The target is a bacterial thioredoxin-dependent peroxiredoxin, with the sequence: MAKTTSGKKNTPTKSAAKAATGLIDQGKTAPAFTLLDQARKNRSLKDLRGKWVVLYFYPRDDTSGCTKEACQFRDVMSTLKTSKAVVLGVSPDDEASHTRFREKYDLPFDLLADTDKKVCTKFGVWQHKSMYGRKYMGVVRTTYLIDPKGKVARRWDKVKVPGHEHEVLDAIRELR

The starting binder is a nanobody of 112 residues: EVQLVESGGGLVQAGGSLRLSCVASGITLSNDGLAWYRQPPGNERDWVATIKGGKTEYADSVKGRFTVSRDNAKNTLYLQMNSLEPEDTATYYCWDYDYEIWGQGTLVTVSS

The two are predicted to dock like this:
Amino acid sequence: MAKTTSGKKNTPTKSAAKAATGLIDQGKTAPAFTLLDQARKNRSLKDLRGKWVVLYFYPRDDTSGCTKEACQFRDVMSTLKTSKAVVLGVSPDDEASHTRFREKYDLPFDLLADTDKKVCTKFGVWQHKSMYGRKYMGVVRTTYLIDPKGKVARRWDKVKVPGHEHEVLDAIRELR
Amino acid sequence: EVQLVESGGGLVQAGGSLRLSCVASGITLSNDGLAWYRQPPGNERDWVATIKGGKTEYADSVKGRFTVSRDNAKNTLYLQMNSLEPEDTATYYCWDYDYEIWGQGTLVTVSS
């Protein structure tokens, strides 16, 4: 029968927990990074202590879903600023692409160029994806809300763009 | 706006050839992977061919008959289809794995 049990010892099974899932759990300190923005200025989370940071990851500039998401954040930017929040968008596009995207849609926040996907990987958002049975790597649309102390206060996985900006605003109101 | 537009489809007899084109606008076609897929009538989309970093891969059903290529100067992806069979009848779509966008498709009909 059954199970035995195994009297378990105090083996540190928590090490068997999936600490290596890739995505950063709520309550953890967000990984450090430095990336160039659209104007080739260095940006780091460290410089934003004291503010809420909406760090959102998206696949590529100037595509339908990514444009809608960026414009949604743009359209609520005054409310975000009142809540002492900063928005940073991150994608593998280079600085020139980000400049064109920002200008085309009048985006009032910085876009960060993660051209080698190292920061996307560090935040666990560079993942295996599938298209009709064919596997490939890509950015999974993900938003991290980072609190003024640099900790992940909330995470949205596989973001569905309609209404997402209001989800983020609501979370800031709940958590501050 | 980023778009992919396929063209070159049509009616052709079995044994014939067609060349499909997929022109990108708003971006330069990526090096991270471009593909052709097809959707036979009444079926789901199936992968046909991929080109990534100069390397090509093909579905077993088209290997030796189809050739995927790109022309960077024209920002265009091609699918050369030779020795067409009635089972190749489908709407053909190009796909950019990096931008995750589809074209609108071009219909290929192969008559016996």

Residues are numbered sequentially along each chain, without an antibody numbering scheme. All structures and binding outcomes here are predicted, not measured.

The site has two main parts: a target loop running from Pro59 to Thr63, with Lys117 nearby, and a largely strand-forming stretch from Trp126 to Gly138. The binder meets the loop mainly through CDR1 and CDR3. Its framework residues Tyr37, Arg45 and Trp102 lie against target Met131 or Tyr132, while CDR2 and CDR3 reach target Lys129, Arg134 and Tyr136. Each step mutates the best design so far, called the reference.

## Step 1: Tyr97→Glu

Binder Tyr97, in CDR3, rests against target Tyr136. Compared with the reference, the Tyr97→Glu variant is predicted to bind worse. Glu97 still touches Tyr136, as binder Trp95 now does, but binder Tyr37 loses its hydrogen bond to the target Met131 backbone. A carboxylate is probably a poor substitute for a ring here. Tyr97 stays.

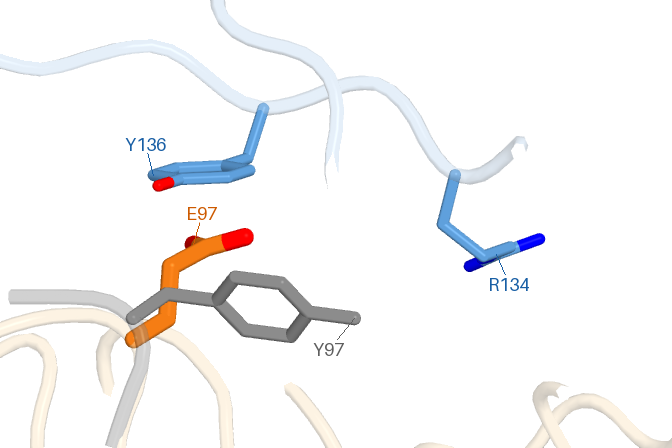
Tyr97→Glu beside target Arg134 and Tyr136, with the old side chain gray, the new one orange and target residues blue. The close-ups each come from a single predicted structure, whose polar contacts are dashed; the description keeps to bonds found in a majority of the models.

## Step 2: Tyr99→Glu

Binder Tyr99, also in CDR3, lies against target Arg60. Tyr99→Glu brings a probable large impairment, and is discarded. The variant has no reliably modelled placement on the target. Although glutamate could pair with arginine, the result suggests that Arg60 is better served here by a flat ring.

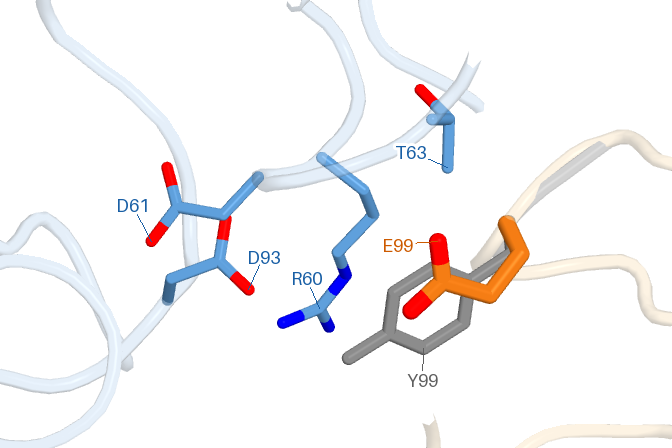
Tyr99→Glu, laid onto the earlier design's pose, with target Arg60, Asp61, Thr63 and Asp93.

## Step 3: Gly33→Pro

Binder Gly33, in CDR1, makes no lasting contact with the target. Modelling Gly33→Pro suggests poorer binding, so glycine remains. Pro33 makes no lasting contact either, and binder Ile101 gains one with target Thr63. The contacts do not explain the loss, though proline may restrict a backbone that needs glycine's freedom.

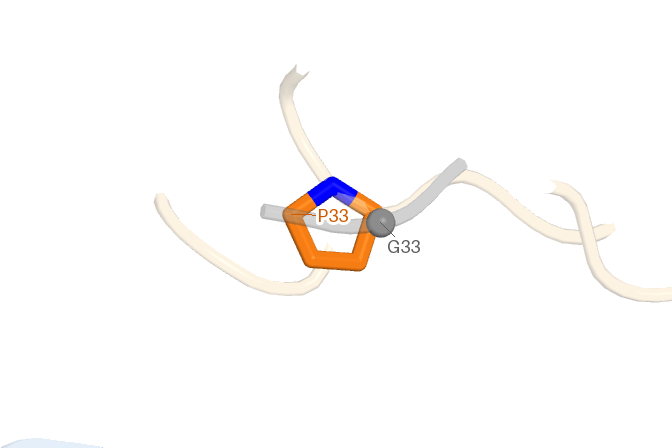
Gly33→Pro, with no target residue close enough to be drawn.

## Step 4: Asp98→Tyr

Binder Asp98, in CDR3, forms a salt bridge with target Arg60. The Asp98→Tyr variant is predicted to bind worse than the reference, and is set aside. Its position on the target is uncertain, but a neutral tyrosine cannot supply the charge pair, which is the likely cost.

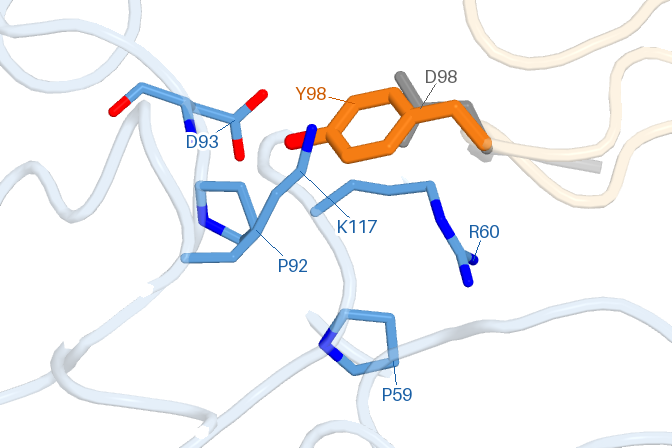
Asp98→Tyr near target Pro59, Arg60, Asp93 and Lys117.

## Step 5: Leu29→Phe/Thr50→Gln

Binder Leu29, in CDR1, has no persistent target contact, and Thr50, in CDR2, only grazes target Arg134. Together the mutations give a probable improvement, and the variant becomes the reference.

Phe29 and Gln50 engage the target no more than their predecessors did. Elsewhere, binder Glu1 now touches target Ser64 and hydrogen-bonds to its backbone, and binder Trp95 meets target Tyr136. The benefit may therefore be indirect, and neither mutation can be credited alone.

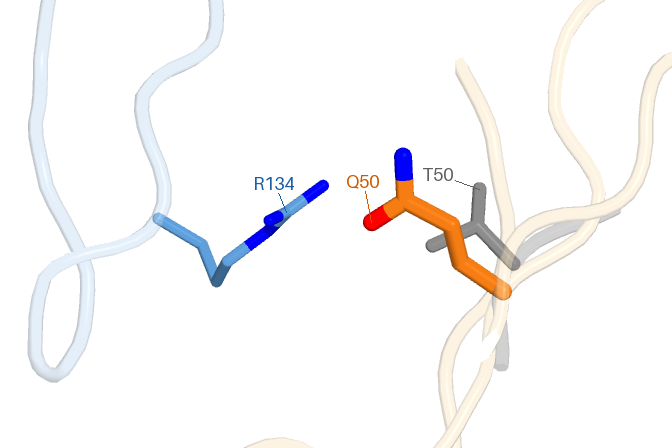
Thr50→Gln beside target Arg134.

## Step 6: Asp32→Tyr/Tyr99→Trp

Binder Asp32, in CDR1, initially formed salt bridges with target Arg60 and Lys117, but in this reference it only brushes Lys117. Binder Tyr99 contacts target Arg60 and Thr63. Modelling Asp32→Tyr/Tyr99→Trp suggests much poorer binding, and the pair is dropped. No dependable pose emerges. Two enlarged side chains might crowd the site, but their effects cannot be separated.

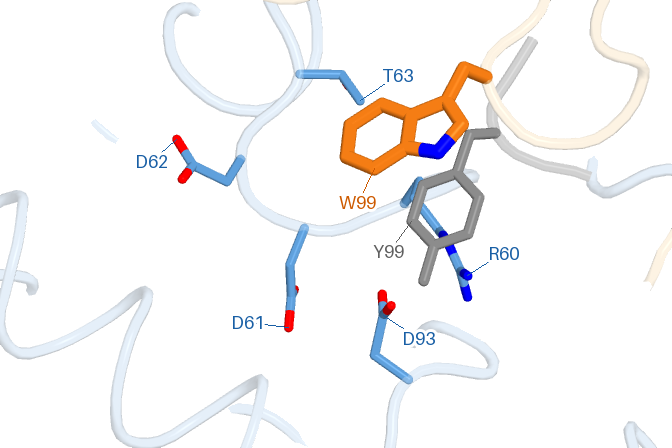
Tyr99→Trp beside target Arg60, Asp61, Asp62, Thr63 and Asp93.

## Step 7: Tyr97→Phe

This mutation removes only the hydroxyl from binder Tyr97, whose ring touches target Tyr136. The variant is predicted to bind better, and becomes the reference.

Phe97 lies against both Tyr136 and Arg134 of the target, and binder Gln50 gains a hydrogen bond to Arg134. Binder Asp98 loses some packing on target Arg60 but keeps its salt bridge. Without a hydroxyl to accommodate, the ring can probably settle more closely against the two target side chains.

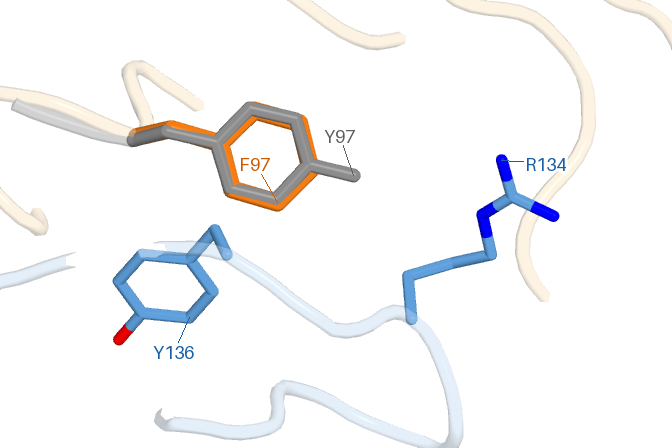
Tyr97→Phe beside target Arg134 and Tyr136.

## Step 8: Phe97→Leu

Leucine replaces the binder ring that contacts target Arg134 and Tyr136. The predicted result is a large impairment, so Phe97 stays. Leu97 loses Arg134 and scarcely reaches Tyr136. Target Arg60 gains a salt bridge from binder Asp32 and packing from Asp98, without making up the difference. Hydrophobicity alone seems insufficient at 97, where a ring's reach and flatness probably matter.

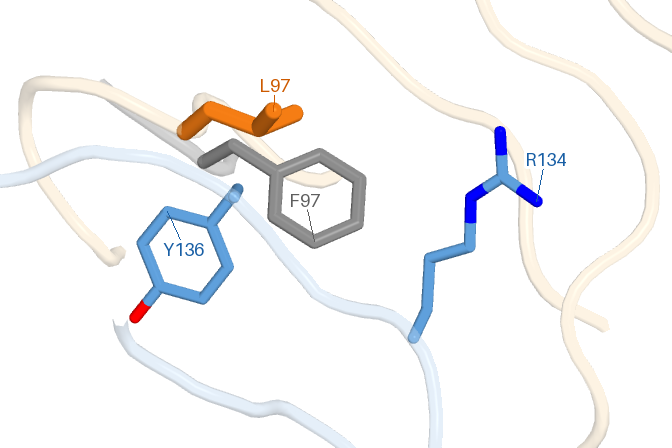
Phe97→Leu beside target Arg134 and Tyr136.

## Step 9: Glu57→Tyr/Asp98→Val

Binder Glu57, in CDR2, forms a salt bridge with target Arg134, as Asp98 does with target Arg60. Modelling the double mutation suggests much poorer binding, and both acids are retained. The variant cannot be placed with confidence. Removing a charge pair from each part of the site is the likely cause, although the share of each is unknown.

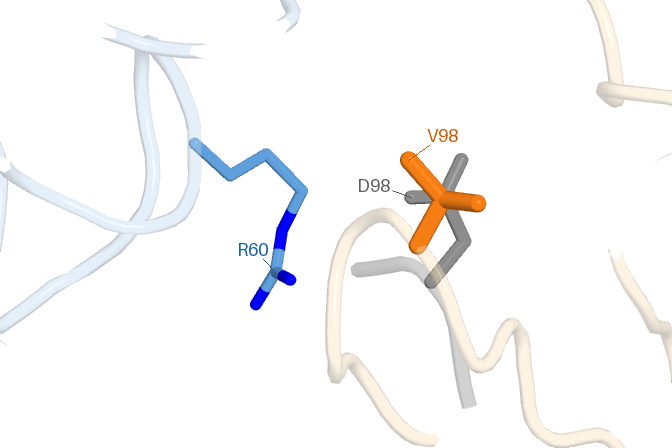
Asp98→Val beside target Arg60.

## Step 10: Phe97→Arg

Here binder Phe97, against target Arg134 and Tyr136, gives way to a long, positive side chain. The variant is predicted to bind far worse, and the reference stands. Arg97 keeps contact with Tyr136 but not Arg134, while binder Asp98 gains packing on target Arg60. Losing the ring probably hurts, and a positive charge is an unlikely partner for Arg134.

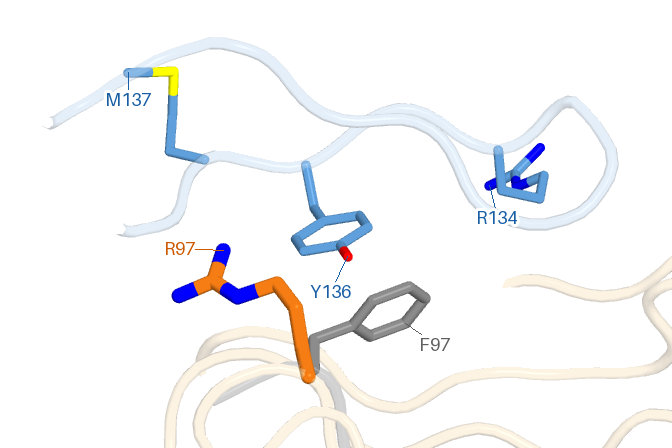
Phe97→Arg near target Arg134, Tyr136 and Met137.

## Step 11: Asp98→Tyr/Tyr99→Trp

Both binder residues engage target Arg60, Asp98 by charge and Tyr99 by packing. Changing them together gives a probable large impairment, and neither change is kept. Both new rings touch Arg60, and Tyr98 makes a backbone hydrogen bond with it. However, the salt bridge is gone, as is a hydrogen bond between the backbones of binder Val2 and target Asp62. Lost charge pairing may contribute, as in step 4, but tryptophan's part is unresolved.

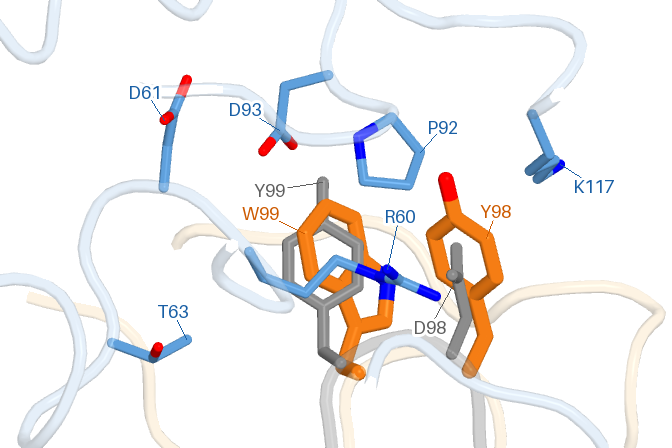
Asp98→Tyr/Tyr99→Trp near target Arg60, Asp61, Thr63, Asp93 and Lys117.

## Step 12: Tyr99→Ile

A branched aliphatic side chain replaces binder Tyr99 against target Arg60. Modelling suggests much poorer binding, so tyrosine remains. Ile99 makes only glancing contact with target Arg60 and Thr63, although binder Ile27 now touches Arg60. Like glutamate, isoleucine lacks the broad face that probably suits this arginine.

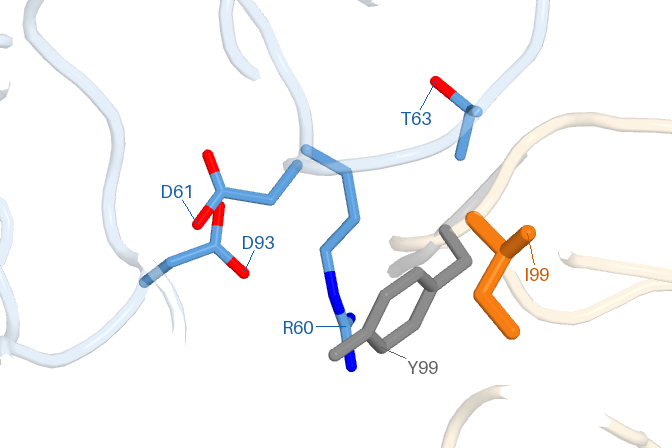
Tyr99→Ile beside target Arg60, Asp61, Thr63 and Asp93.

## Step 13: Phe97→Ser

Binder Phe97, spanning target Arg134 and Tyr136, is shortened to a small polar residue. The variant is predicted to bind far worse, and is discarded. Ser97 touches only Tyr136, and binder Tyr37 loses its packing on target Met131, though Asp98 gains some on target Arg60. Serine probably leaves the ring's space unfilled, loosening neighboring contacts.

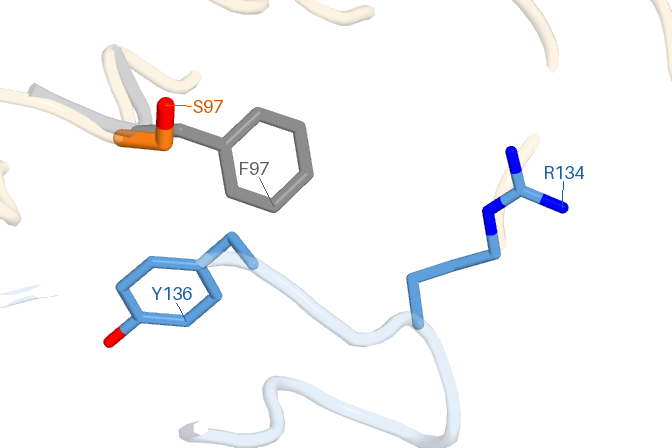
Phe97→Ser beside target Arg134 and Tyr136.

## Step 14: Glu57→Asp/Tyr99→Trp

Binder Glu57 pairs with target Arg134, and Tyr99 rests on target Arg60. These conservative mutations bring a probable large impairment, leaving the reference unchanged. Asp57 keeps the salt bridge, and Trp99 touches both Arg60 and Thr63, so the contacts do not explain the result. All three variants containing Trp99 fare badly, which casts suspicion on it, but each also carries a second mutation.

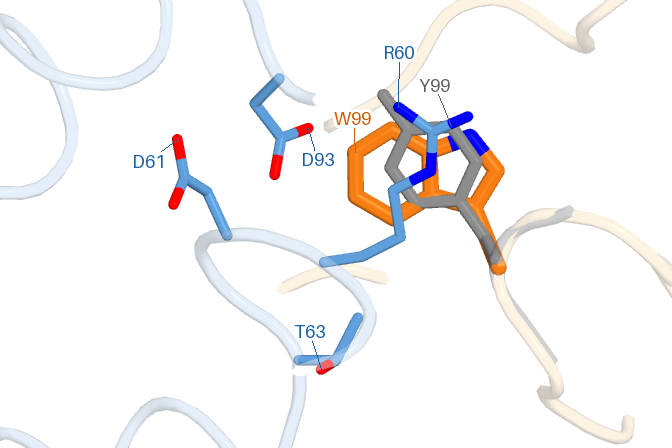
Tyr99→Trp beside target Arg60, Asp61, Thr63 and Asp93.

## Step 15: Asp32→Arg

This mutation reverses the charge of binder Asp32, which makes only marginal contact with target Lys117. Modelling suggests better binding, and the variant becomes the reference.

Arg32 reaches target Trp126 and packs against it, while lying close to the like charges of target Arg60 and Lys117. Arginine often sits well against an aromatic ring, and that contact may outweigh the repulsion. Since aspartate was hardly engaged, little is probably lost by removing it.

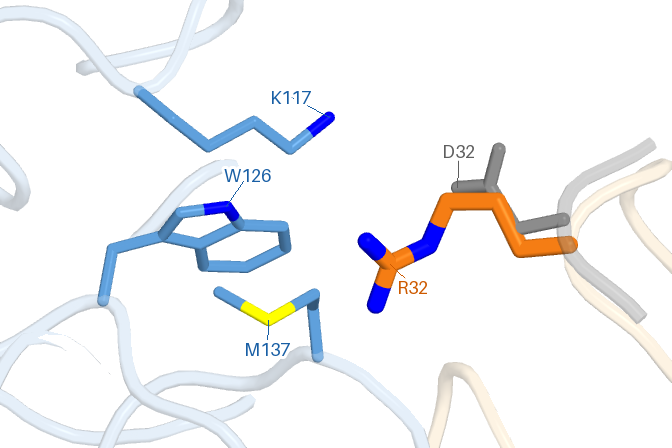
Asp32→Arg near target Lys117, Trp126 and Met137.

## Step 16: Asp98→Tyr

The salt bridge between binder Asp98 and target Arg60 is tested again, now with Arg32 present. The variant is predicted to bind far worse, so Asp98 stays. Tyr98 packs against Arg60 and hydrogen-bonds with it, including through the backbone, and binder Trp95 gains contact with target Tyr136. These neutral contacts apparently cannot replace the charge pair, which may matter more with another arginine nearby.

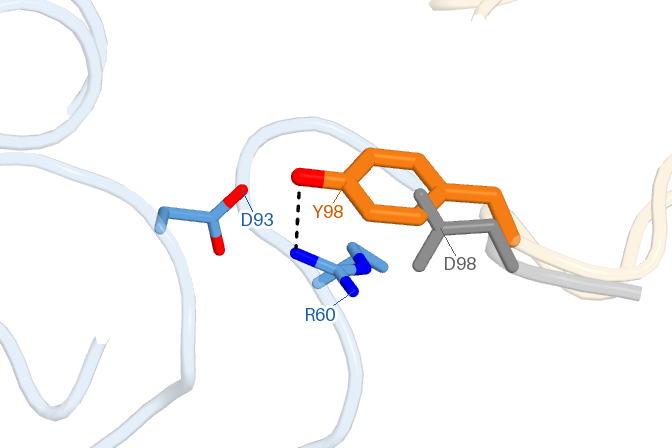
Asp98→Tyr beside target Arg60 and Asp93.

## Step 17: Phe97→Tyr

This mutation restores the hydroxyl to binder Phe97, which contacts target Arg134 and Tyr136. The result is a probable impairment, and phenylalanine is retained. Tyr97 keeps Tyr136 but loses Arg134. Binder Trp95 gains contact with Tyr136, while binder Val2 loses its packing on target Asp62. The result mirrors step 7, supporting the inference that the hydroxyl hinders the ring's fit.

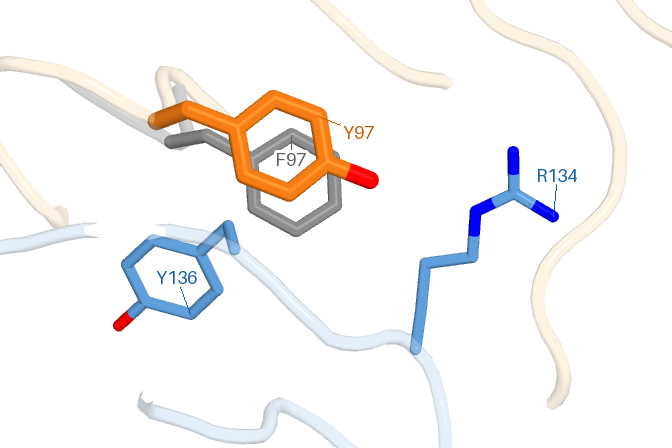
Phe97→Tyr beside target Arg134 and Tyr136.

## Step 18: Glu100→Gly

Binder Glu100, in CDR3, forms a salt bridge with target Lys129, and both hydrogen-bonds to and packs against target Tyr136. Modelling Glu100→Gly suggests much poorer binding, and the mutation is not adopted. The variant has no trustworthy pose. Glycine removes the side chain behind these interactions and may also make CDR3 more flexible.

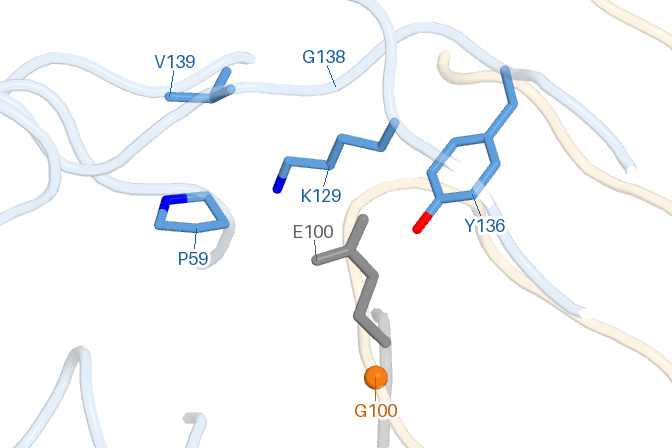
Glu100→Gly near target Pro59, Lys129, Tyr136 and Gly138.

## The final design

The best design is the step 15 variant, carrying Leu29→Phe/Asp32→Arg/Thr50→Gln/Tyr97→Phe. It is predicted to bind far better than the starting nanobody, with a confidently modelled interface.

Its sequence is: EVQLVESGGGLVQAGGSLRLSCVASGITFSNRGLAWYRQPPGNERDWVAQIKGGKTEYADSVKGRFTVSRDNAKNTLYLQMNSLEPEDTATYYCWDFDYEIWGQGTLVTVSS

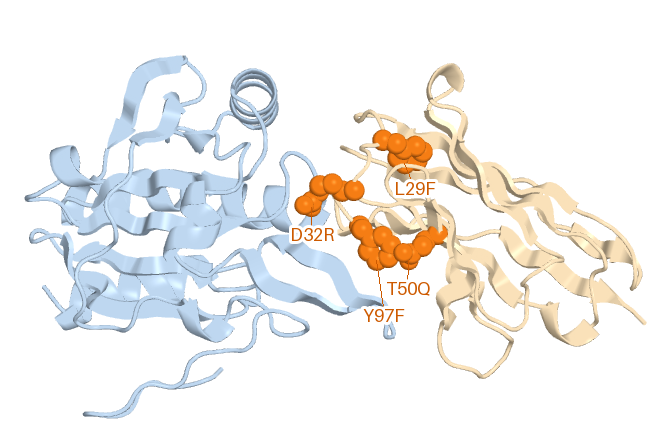
The final complex, with the target pale blue, the binder pale orange and the side chains that differ from the start as orange spheres.

## What the target asks of a binder

The predictions favor a CDR3 that holds both parts of the site. Binder position 97 suits phenylalanine, against target Arg134 and Tyr136. Target Arg60 is best met by aspartate at 98 and tyrosine at 99, and target Lys129 and Tyr136 by glutamate at 100.

Outside CDR3, the models favor arginine at 32, reaching target Trp126 despite the neighboring positive charges. Binder Glu57 pairs with target Arg134, though it is never changed alone. Phe29 and Gln50 are supported only as a pair, and neither holds a steady contact in the final model. Binder Tyr37, Arg45, Trp47, Trp95 and Trp102 cover target Met131, Tyr132 and Arg134, but their importance is untested.

The predictions argue against small, aliphatic or charged residues at 97, and against a hydroxyl on its ring. They also disfavor neutralizing 98, glutamate or isoleucine at 99, glycine at 100 and proline at 33. Tryptophan at 99 remains suspect.